# Shaping a nanobody against a MerR-type protein

The target is an HTH merR-type domain-containing protein from Desulfobacterales; the sequence shown may be a single domain of it. The site combines a helical surface with loop residues, mostly near the N-terminus.

Target sequence: MNIQDYSIGDTAKFSGASMKQIRNWEAKGYIPTADRVVSGDRSYRRFNLKQLELITSIKNLLDEGYTLPAAAEKAASEMR

Starting nanobody (VHH): QVQLQESGGGSVQPGGSLTLSCAASGYTEKPIFQGWFRQAPGKENEGVAAIYSPDSNPTYADSVKGRFTISRDNAKDTVYLRMNSLKPEDTAIYYCASLGRLGNNGGNKFYWGQGTQVTVSS

This is the structural model for those sequences.
């Protein structure tokens, strides 16, 4: 298993963002579309380390008072 | 302020071994995540190995399983990456990374070291 393969639940836990926030940010294009994996009759989002880092940064910037668009732009510009 | 300091990089021949160290300071509590990532020339950053807590089994990238071992020194805030059977494709800058808590009521933050070069060549 690649260590860059996080569930949305783990991504939320590690980043501090809620799963609802993560889904919304993906839907709005603030974060890249996550890969999907099928298990049983469901499809699950899988996130890599870069996405986790981006999501964590967005969350921290929101907590500092940035708007979502500004937080997303700033977080993306600070990525390695 | 959390700081991460890598050491132990260098040049070795194929089949050789190196042990990388990552000394951490500035945490107020044990980090959620400590791990190693690498970036080879012209490639994206990839995860190599991680420890999520003292109670969790380490995880590894498929490309290094059986060759690399991540461990933590209980007496220090230091994480090690023992790399055996090194191959030219392991050549990269290796970064220590950590997901740390800023305090009891703070958020989480990723911290990165400066990187240490590992070169595996004939």
């Amino acid at each position: 298993m690649n260590i860059q393969d996080y569930s949305i639940g783990d991504t939320a836990k590690f980043s501090g963002a809620s799963m609802k926030q993560i889904r919304n940010w993906e839907a709005k294009g603030y974060i890249p579309t996550a890969d999907r994996v099928v298990s049983g009759d469901r499809s699950y989002r899988r996130f890599n380390l870069k996405q986790l880092e981006l999501i964590t940064s967005i969350k921290n910037l929101l907590d500092e008072g940035y708007t979502l668009p500004a937080a997303a732009e700033k977080a993306a510009s600070e990525m390695r | 302020q959390v700081q991460l300091q890598e050491s132990g990089g260098g040049s070795v021949q194929p089949g050789g071994s190196l042990t990388l160290s990552c000394a951490a300071s500035g945490y107020t509590e044990k980090p959620i995540f400590q791990g190693w990532f690498r970036q080879a020339p012209g490639k994206e950053n990839e995860g190599v190995a991680a420890i999520y807590s003292p109670d969790s089994n380490p995880t590894y990238a498929d490309s290094v399983k059986g060759r690399f071992t991540i461990s933590r020194d209980n007496a220090k805030d230091t994480v090690y990456l023992r790399m055996n059977s090194l191959k030219p494709e392991d050549t990269a800058i290796y970064y220590c990374a950590s997901l740390g808590r800023l305090g009891n009521n703070g958020g989480n933050k990723f911290y990165w070291g400066q990187g240490t070069q590992v070169t595996v060549s004939s």

Every structure here is predicted, and every binding outcome is computed from those structures rather than measured. Numbering runs sequentially along each chain, without an antibody scheme. Each candidate makes substitutions in the incumbent, the best nanobody so far.

## 1. Phe33→Tyr and Lys109→Ile

The starting nanobody cannot be placed reliably on the target, so the contacts of Phe33 in CDR1 and Lys109 in CDR3 are unknown. Is Phe33→Tyr with Lys109→Ile harmful or helpful?

Result: Harmful, the prediction suggests. Adding a hydroxyl and removing a positive charge leaves the placement uncertain, so contacts cannot explain the decline.

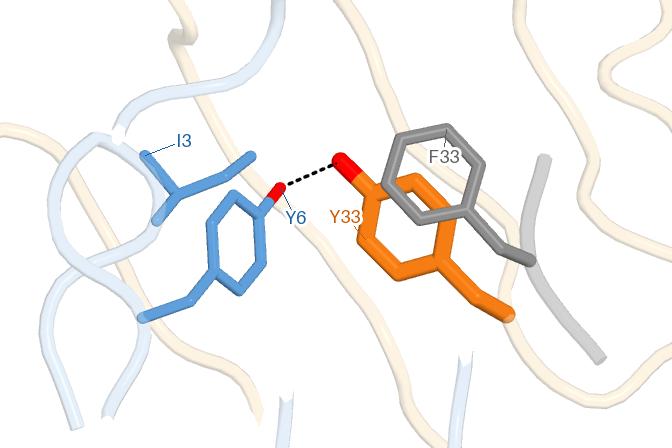
Phe33→Tyr is shown with the old side chain gray, the new one orange, and target Ile3 and Tyr6 blue. Throughout, dashed lines are the polar contacts of just the one model drawn; only those that persist from model to model count as bonds in the text.

## 2. Gly107→Glu, Lys109→Val and Phe110→Lys

These substitutions redistribute charge in CDR3, at positions with no known partners. Assess whether they damage binding to the target.

Result: They do; predicted binding suffers. No dependable binding mode emerges, and the three effects cannot be separated.

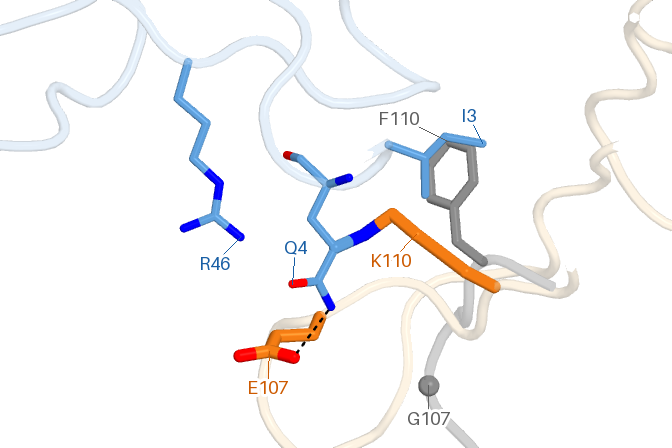
Phe110→Lys and Gly107→Glu appear with target Ile3, Gln4 and Arg46, with the old binder laid onto the new pose.

## 3. Ile32→Leu

Ile32 in CDR1 has no established contact, and leucine only moves its branch point. Does Ile32→Leu reduce binding?

Result: No, predicted binding holds about level. Leu32 rests against target Phe14, a reasonable hydrophobic pairing, but without a clear gain the starting design remains the incumbent.

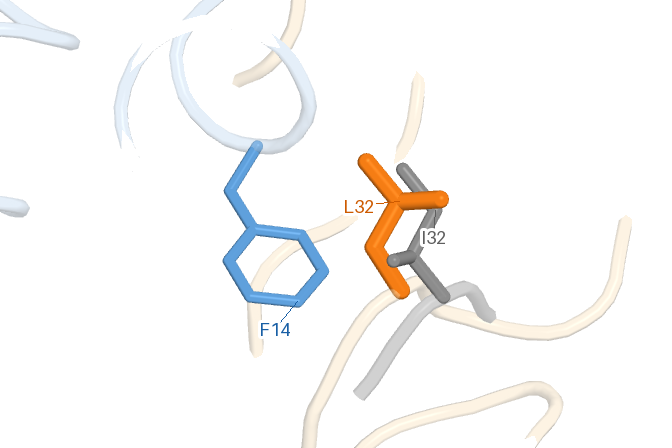
Ile32→Leu is shown beside target Phe14.

## 4. Phe33→Asn, Lys109→Asn and Phe110→Pro

This candidate strips two aromatic rings and a charge from CDR1 and CDR3, where contacts are still undefined. Is that harmful or helpful?

Result: Harmful, according to the model. Lost hydrophobic surface or proline's backbone restriction could matter, but the docking is too uncertain to tell.

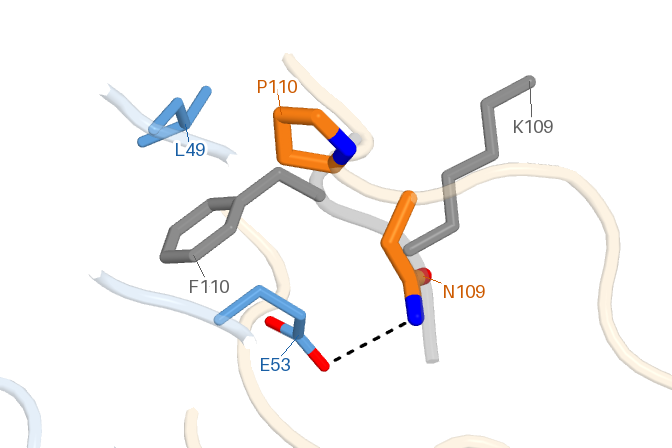
Phe110→Pro and Lys109→Asn appear with target Leu49 and Glu53, with the old binder laid onto the new pose.

## 5. Asp55→Glu

Asp55 in CDR2 has no known partner; glutamate carries the same charge on a longer arm. Assess whether Asp55→Glu damages binding.

Result: It doesn't; computed binding is roughly stable. The orientation stays unresolved, and the incumbent is kept.

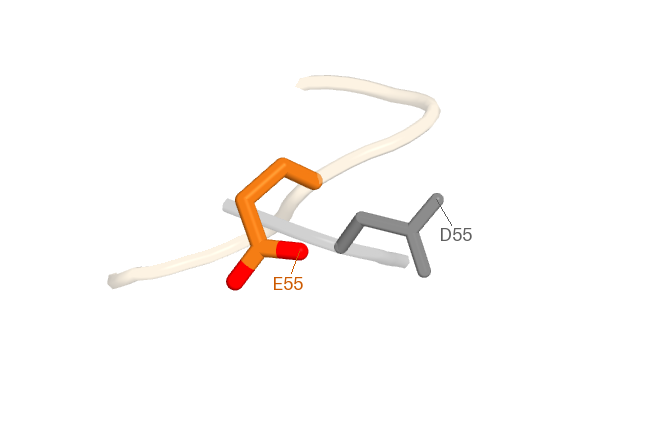
Asp55→Glu is shown with no target residue close enough to draw.

## 6. Phe33→Met and Phe110→Val

Two rings without defined contacts, in CDR1 and CDR3, give way to smaller hydrophobic side chains. Does this reduce binding?

Result: No, it increases predicted binding, and this candidate becomes the incumbent. The nanobody now has a credible placement: Met33 and Val110 both meet target Leu49, and Val110 also lies against target Glu53. Slimmer nonpolar groups may fit this helix better, though neither substitution is tested alone.

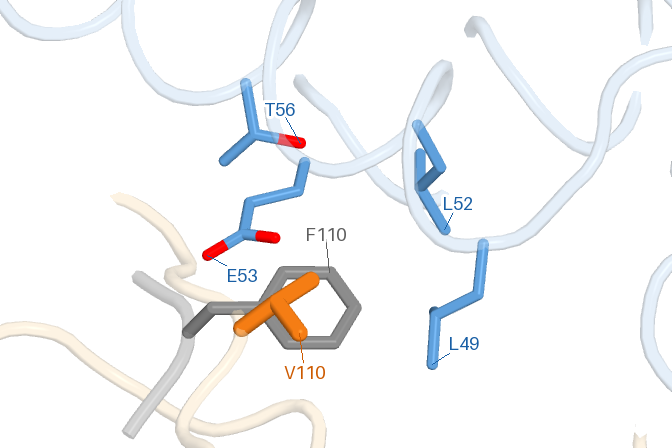
Phe110→Val is shown with target Leu49, Leu52, Glu53 and Thr56.

## 7. Ala50→Leu, Leu102→His and Asn108→Met

Ala50 in CDR2 contacts target Ile3. In CDR3, Leu102 grazes target Asn60, while Asn108 hydrogen-bonds to the backbone of target Phe14 and, through its own backbone, to Asn60. Is replacing all three harmful or helpful?

Result: Very harmful, by prediction. The complex loses its reliable arrangement. Methionine cannot reproduce asparagine's side-chain hydrogen bonding, and Leu50 may crowd Ile3; either could contribute.

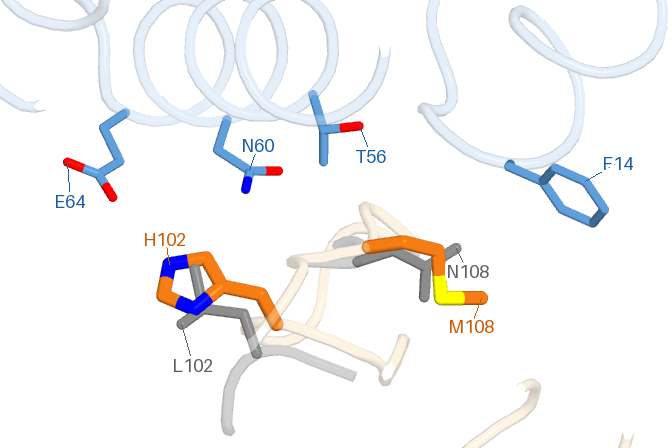
Asn108→Met and Leu102→His appear with target Phe14, Thr56, Asn60 and Glu64.

## 8. Tyr52→Lys, Gly107→Lys and Val110→Pro

Tyr52 in CDR2 lies against target Met1 and Tyr6, hydrogen-bonding to the latter. Gly107 skims target Asn60, and Val110 contacts target Leu49 and Glu53. Assess whether these substitutions damage binding.

Result: They do; modelled binding suffers badly, and no trustworthy placement survives. Lysine probably cannot replace the tyrosine's ring and hydroxyl, while proline may distort CDR3.

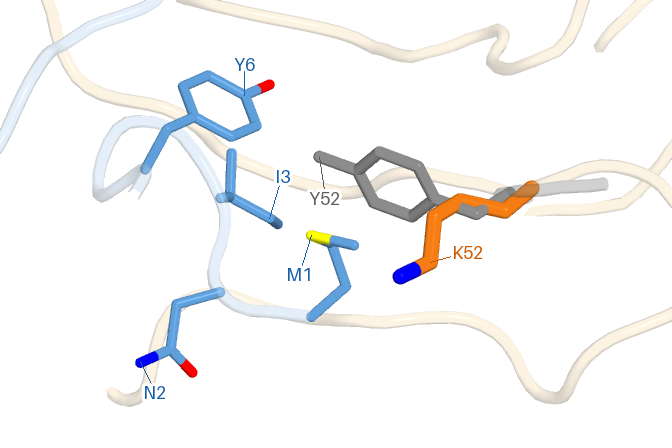
Tyr52→Lys appears with target Met1, Asn2, Ile3 and Tyr6, with the variant laid onto the earlier design's pose.

## 9. Ile32→Leu

In the present incumbent, Ile32 sits against target Phe14. Does Ile32→Leu reduce binding in this setting?

Result: Yes, it reduces predicted binding, so Ile32 stays. Leu32 only brushes Phe14, suggesting that isoleucine's shape suits this arrangement better. The same substitution is about neutral in candidate 3, so the preference seems to depend on the surrounding residues.

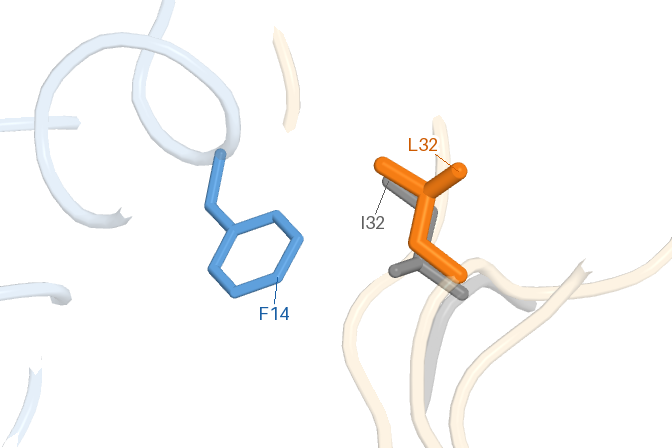
Ile32→Leu is shown next to target Phe14.

## 10. Leu102→Ile, Gly107→Asp and Val110→Ile

Within CDR3, Leu102 and Gly107 lightly touch target Asn60, and Val110 meets target Leu49 and Glu53. Are these substitutions harmful or helpful?

Result: Severely harmful, the model suggests, and the new contacts cannot be assigned. Asp107 might be repelled by target Asp63 and Glu64, or either isoleucine might fit poorly.

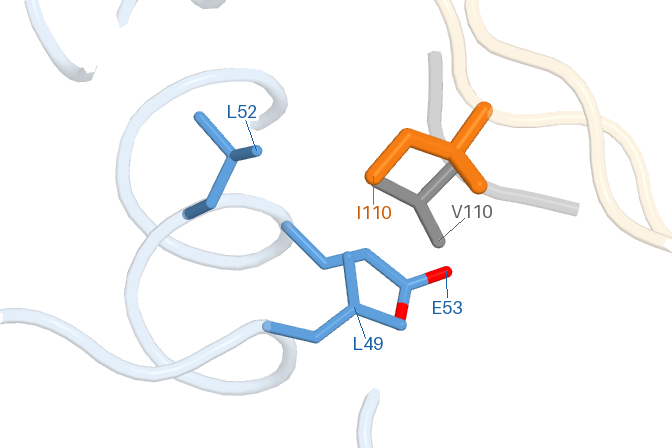
Val110→Ile is shown with target Leu49, Leu52 and Glu53.

## 11. Asp55→Glu, Leu99→Ile and Gly107→Arg

Asp55 has no persistent target contact. In CDR3, Leu99 rests on target Phe14 and Gly107 just reaches target Asn60. Assess whether changing all three damages binding.

Result: They do no damage; predicted binding improves, and all three enter the incumbent. Ile99 keeps Phe14 and adds target Leu49 and Leu52. Arg107 lies along target Asn60 and Asp63, forming a salt bridge with the latter. Glu55 remains unengaged, and binder Ala50 loses contact with target Ile3. Broader hydrophobic packing and charge pairing plausibly help, though their shares are unknown.

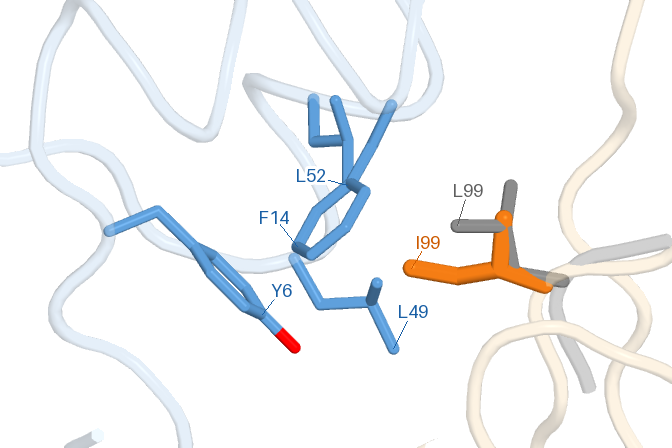
Leu99→Ile is shown with target Tyr6, Phe14, Leu49 and Leu52.

## 12. Glu29→Leu

Glu29 in CDR1 makes no consistent contact with the target. Does exchanging its negative charge for a hydrophobic leucine reduce binding?

Result: No, it increases computed binding, and Leu29 is carried forward. It has no lasting target contact either. Elsewhere, binder Arg107 stops packing against target Asn60, and its salt bridge is now with target Glu64. The contacts do not clearly explain the gain, which may be indirect.

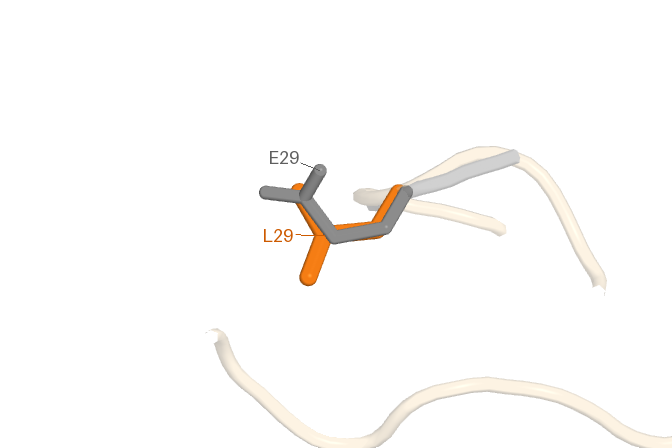
Glu29→Leu is shown with no target residue near enough to draw.

## 13. Arg107→Phe and Asn108→Leu

Arg107 pairs with target Glu64, while Asn108 hydrogen-bonds to target Asn60 and the Phe14 backbone. Is making both CDR3 residues hydrophobic harmful or helpful?

Result: Strongly harmful, as predicted here. The nanobody can no longer be positioned with confidence. These side chains offer neither a salt bridge nor amide hydrogen bonding, which this polar part of the site probably needs.

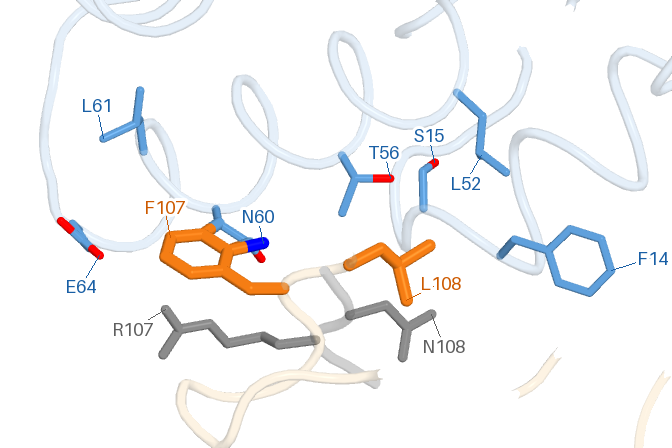
Asn108→Leu and Arg107→Phe appear with target residues including Phe14, Asn60 and Glu64.

## 14. Thr59→Val and Lys109→His

Thr59 in CDR2 contacts target Ile3, and Lys109 in CDR3 grazes target Thr56. Assess whether these substitutions damage binding.

Result: They do; expected binding suffers. Val59 still meets Ile3 and His109 still grazes Thr56, so the contacts leave the decline unexplained.

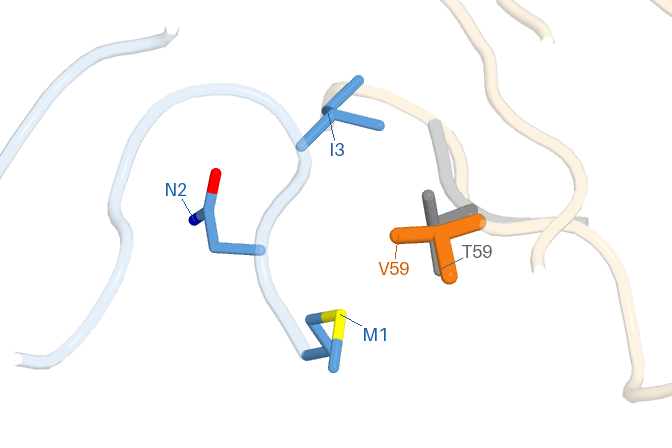
Thr59→Val is shown with target Met1, Asn2 and Ile3.

## 15. Met33→Phe, Arg107→Ser and Val110→Leu

Met33 and Val110 share target Leu49, Val110 also touches target Glu53, and Arg107 pairs with target Glu64. Does replacing them reduce binding?

Result: Yes, it sharply reduces predicted binding. Phe33 meets target Phe14 instead, Leu110 keeps only Glu53, and Ser107 skims target Asn60 and Asp63 without a salt bridge. Binder Ile99 loses target Leu49 and Leu52, and binder Tyr52 loses its hydrogen bond to target Tyr6. Binder Asn108 gains a hydrogen bond to the target's Lys13 backbone and contact with Ser15, apparently too little to compensate. The bulkier side chains may push the nanobody off Leu49.

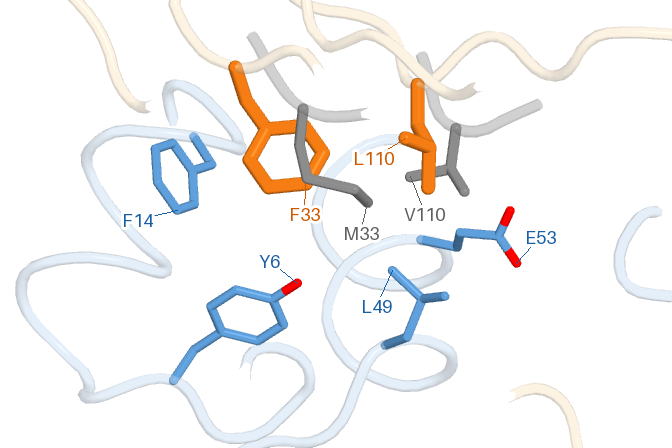
Val110→Leu and Met33→Phe appear with target Tyr6, Phe14, Leu49 and Glu53.

## 16. Gln34→Met, Asn57→Leu and Gly100→Val

These residues lie in CDR1, CDR2 and CDR3 respectively, and none steadily touches the target. Is making them more hydrophobic harmful or helpful?

Result: Very harmful, the prediction indicates. The replacements also lack stable target contacts, so there is no direct explanation. Altered loop shape or internal packing is possible, since valine cannot adopt many of glycine's backbone angles.

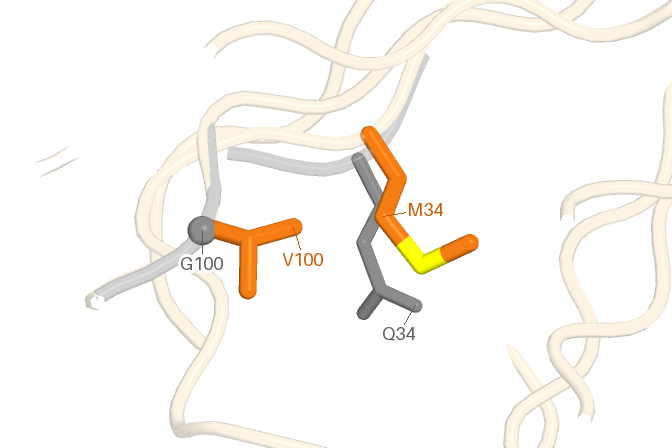
Gln34→Met and Gly100→Val are shown with no target residue close enough to draw.

## The final design and what the target favors

Candidate 12 is the best overall, carrying Glu29→Leu, Phe33→Met, Asp55→Glu, Leu99→Ile, Gly107→Arg and Phe110→Val. Its predicted binding is far better than the starting design's, with moderate confidence in the modelled interface.

Final nanobody: QVQLQESGGGSVQPGGSLTLSCAASGYTLKPIMQGWFRQAPGKENEGVAAIYSPESNPTYADSVKGRFTISRDNAKDTVYLRMNSLKPEDTAIYYCASIGRLGNNGRNKVYWGQGTQVTVSS

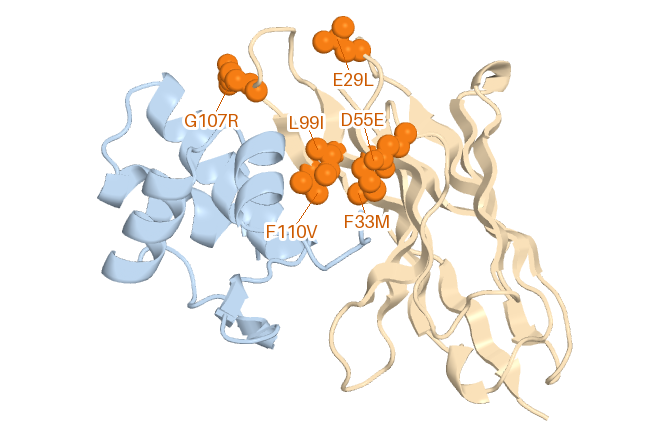
The final complex shows the target pale blue and the binder pale orange, with side chains that differ from the start as orange spheres.

The predictions favor a hydrophobic center of moderately sized side chains: binder Ile32, Met33, Ile99 and Val110 covering target Phe14, Leu49 and Leu52. Framework Phe37 and Trp112 also meet Leu49, and Trp112 hydrogen-bonds to target Glu53.

Around this center, they favor matched polar groups: a positive side chain at binder position 107 facing target Asp63 and Glu64, an amide at 108 for the Phe14 backbone, and a ring with a hydroxyl at 52 for target Tyr6. Near the target's N-terminus, binder Thr59 rests on target Ile3, while framework Asn45 and Gly47 hydrogen-bond to target Gln4.

They disfavor combinations that put more bulk at binder positions 33 and 110, proline at 110, an acid at 107, lysine at 52 or a hydrophobic residue at 108. These warnings come from grouped substitutions, so each is tentative. Even loop residues that do not touch the target deserve care, because changing them can move predicted binding in either direction.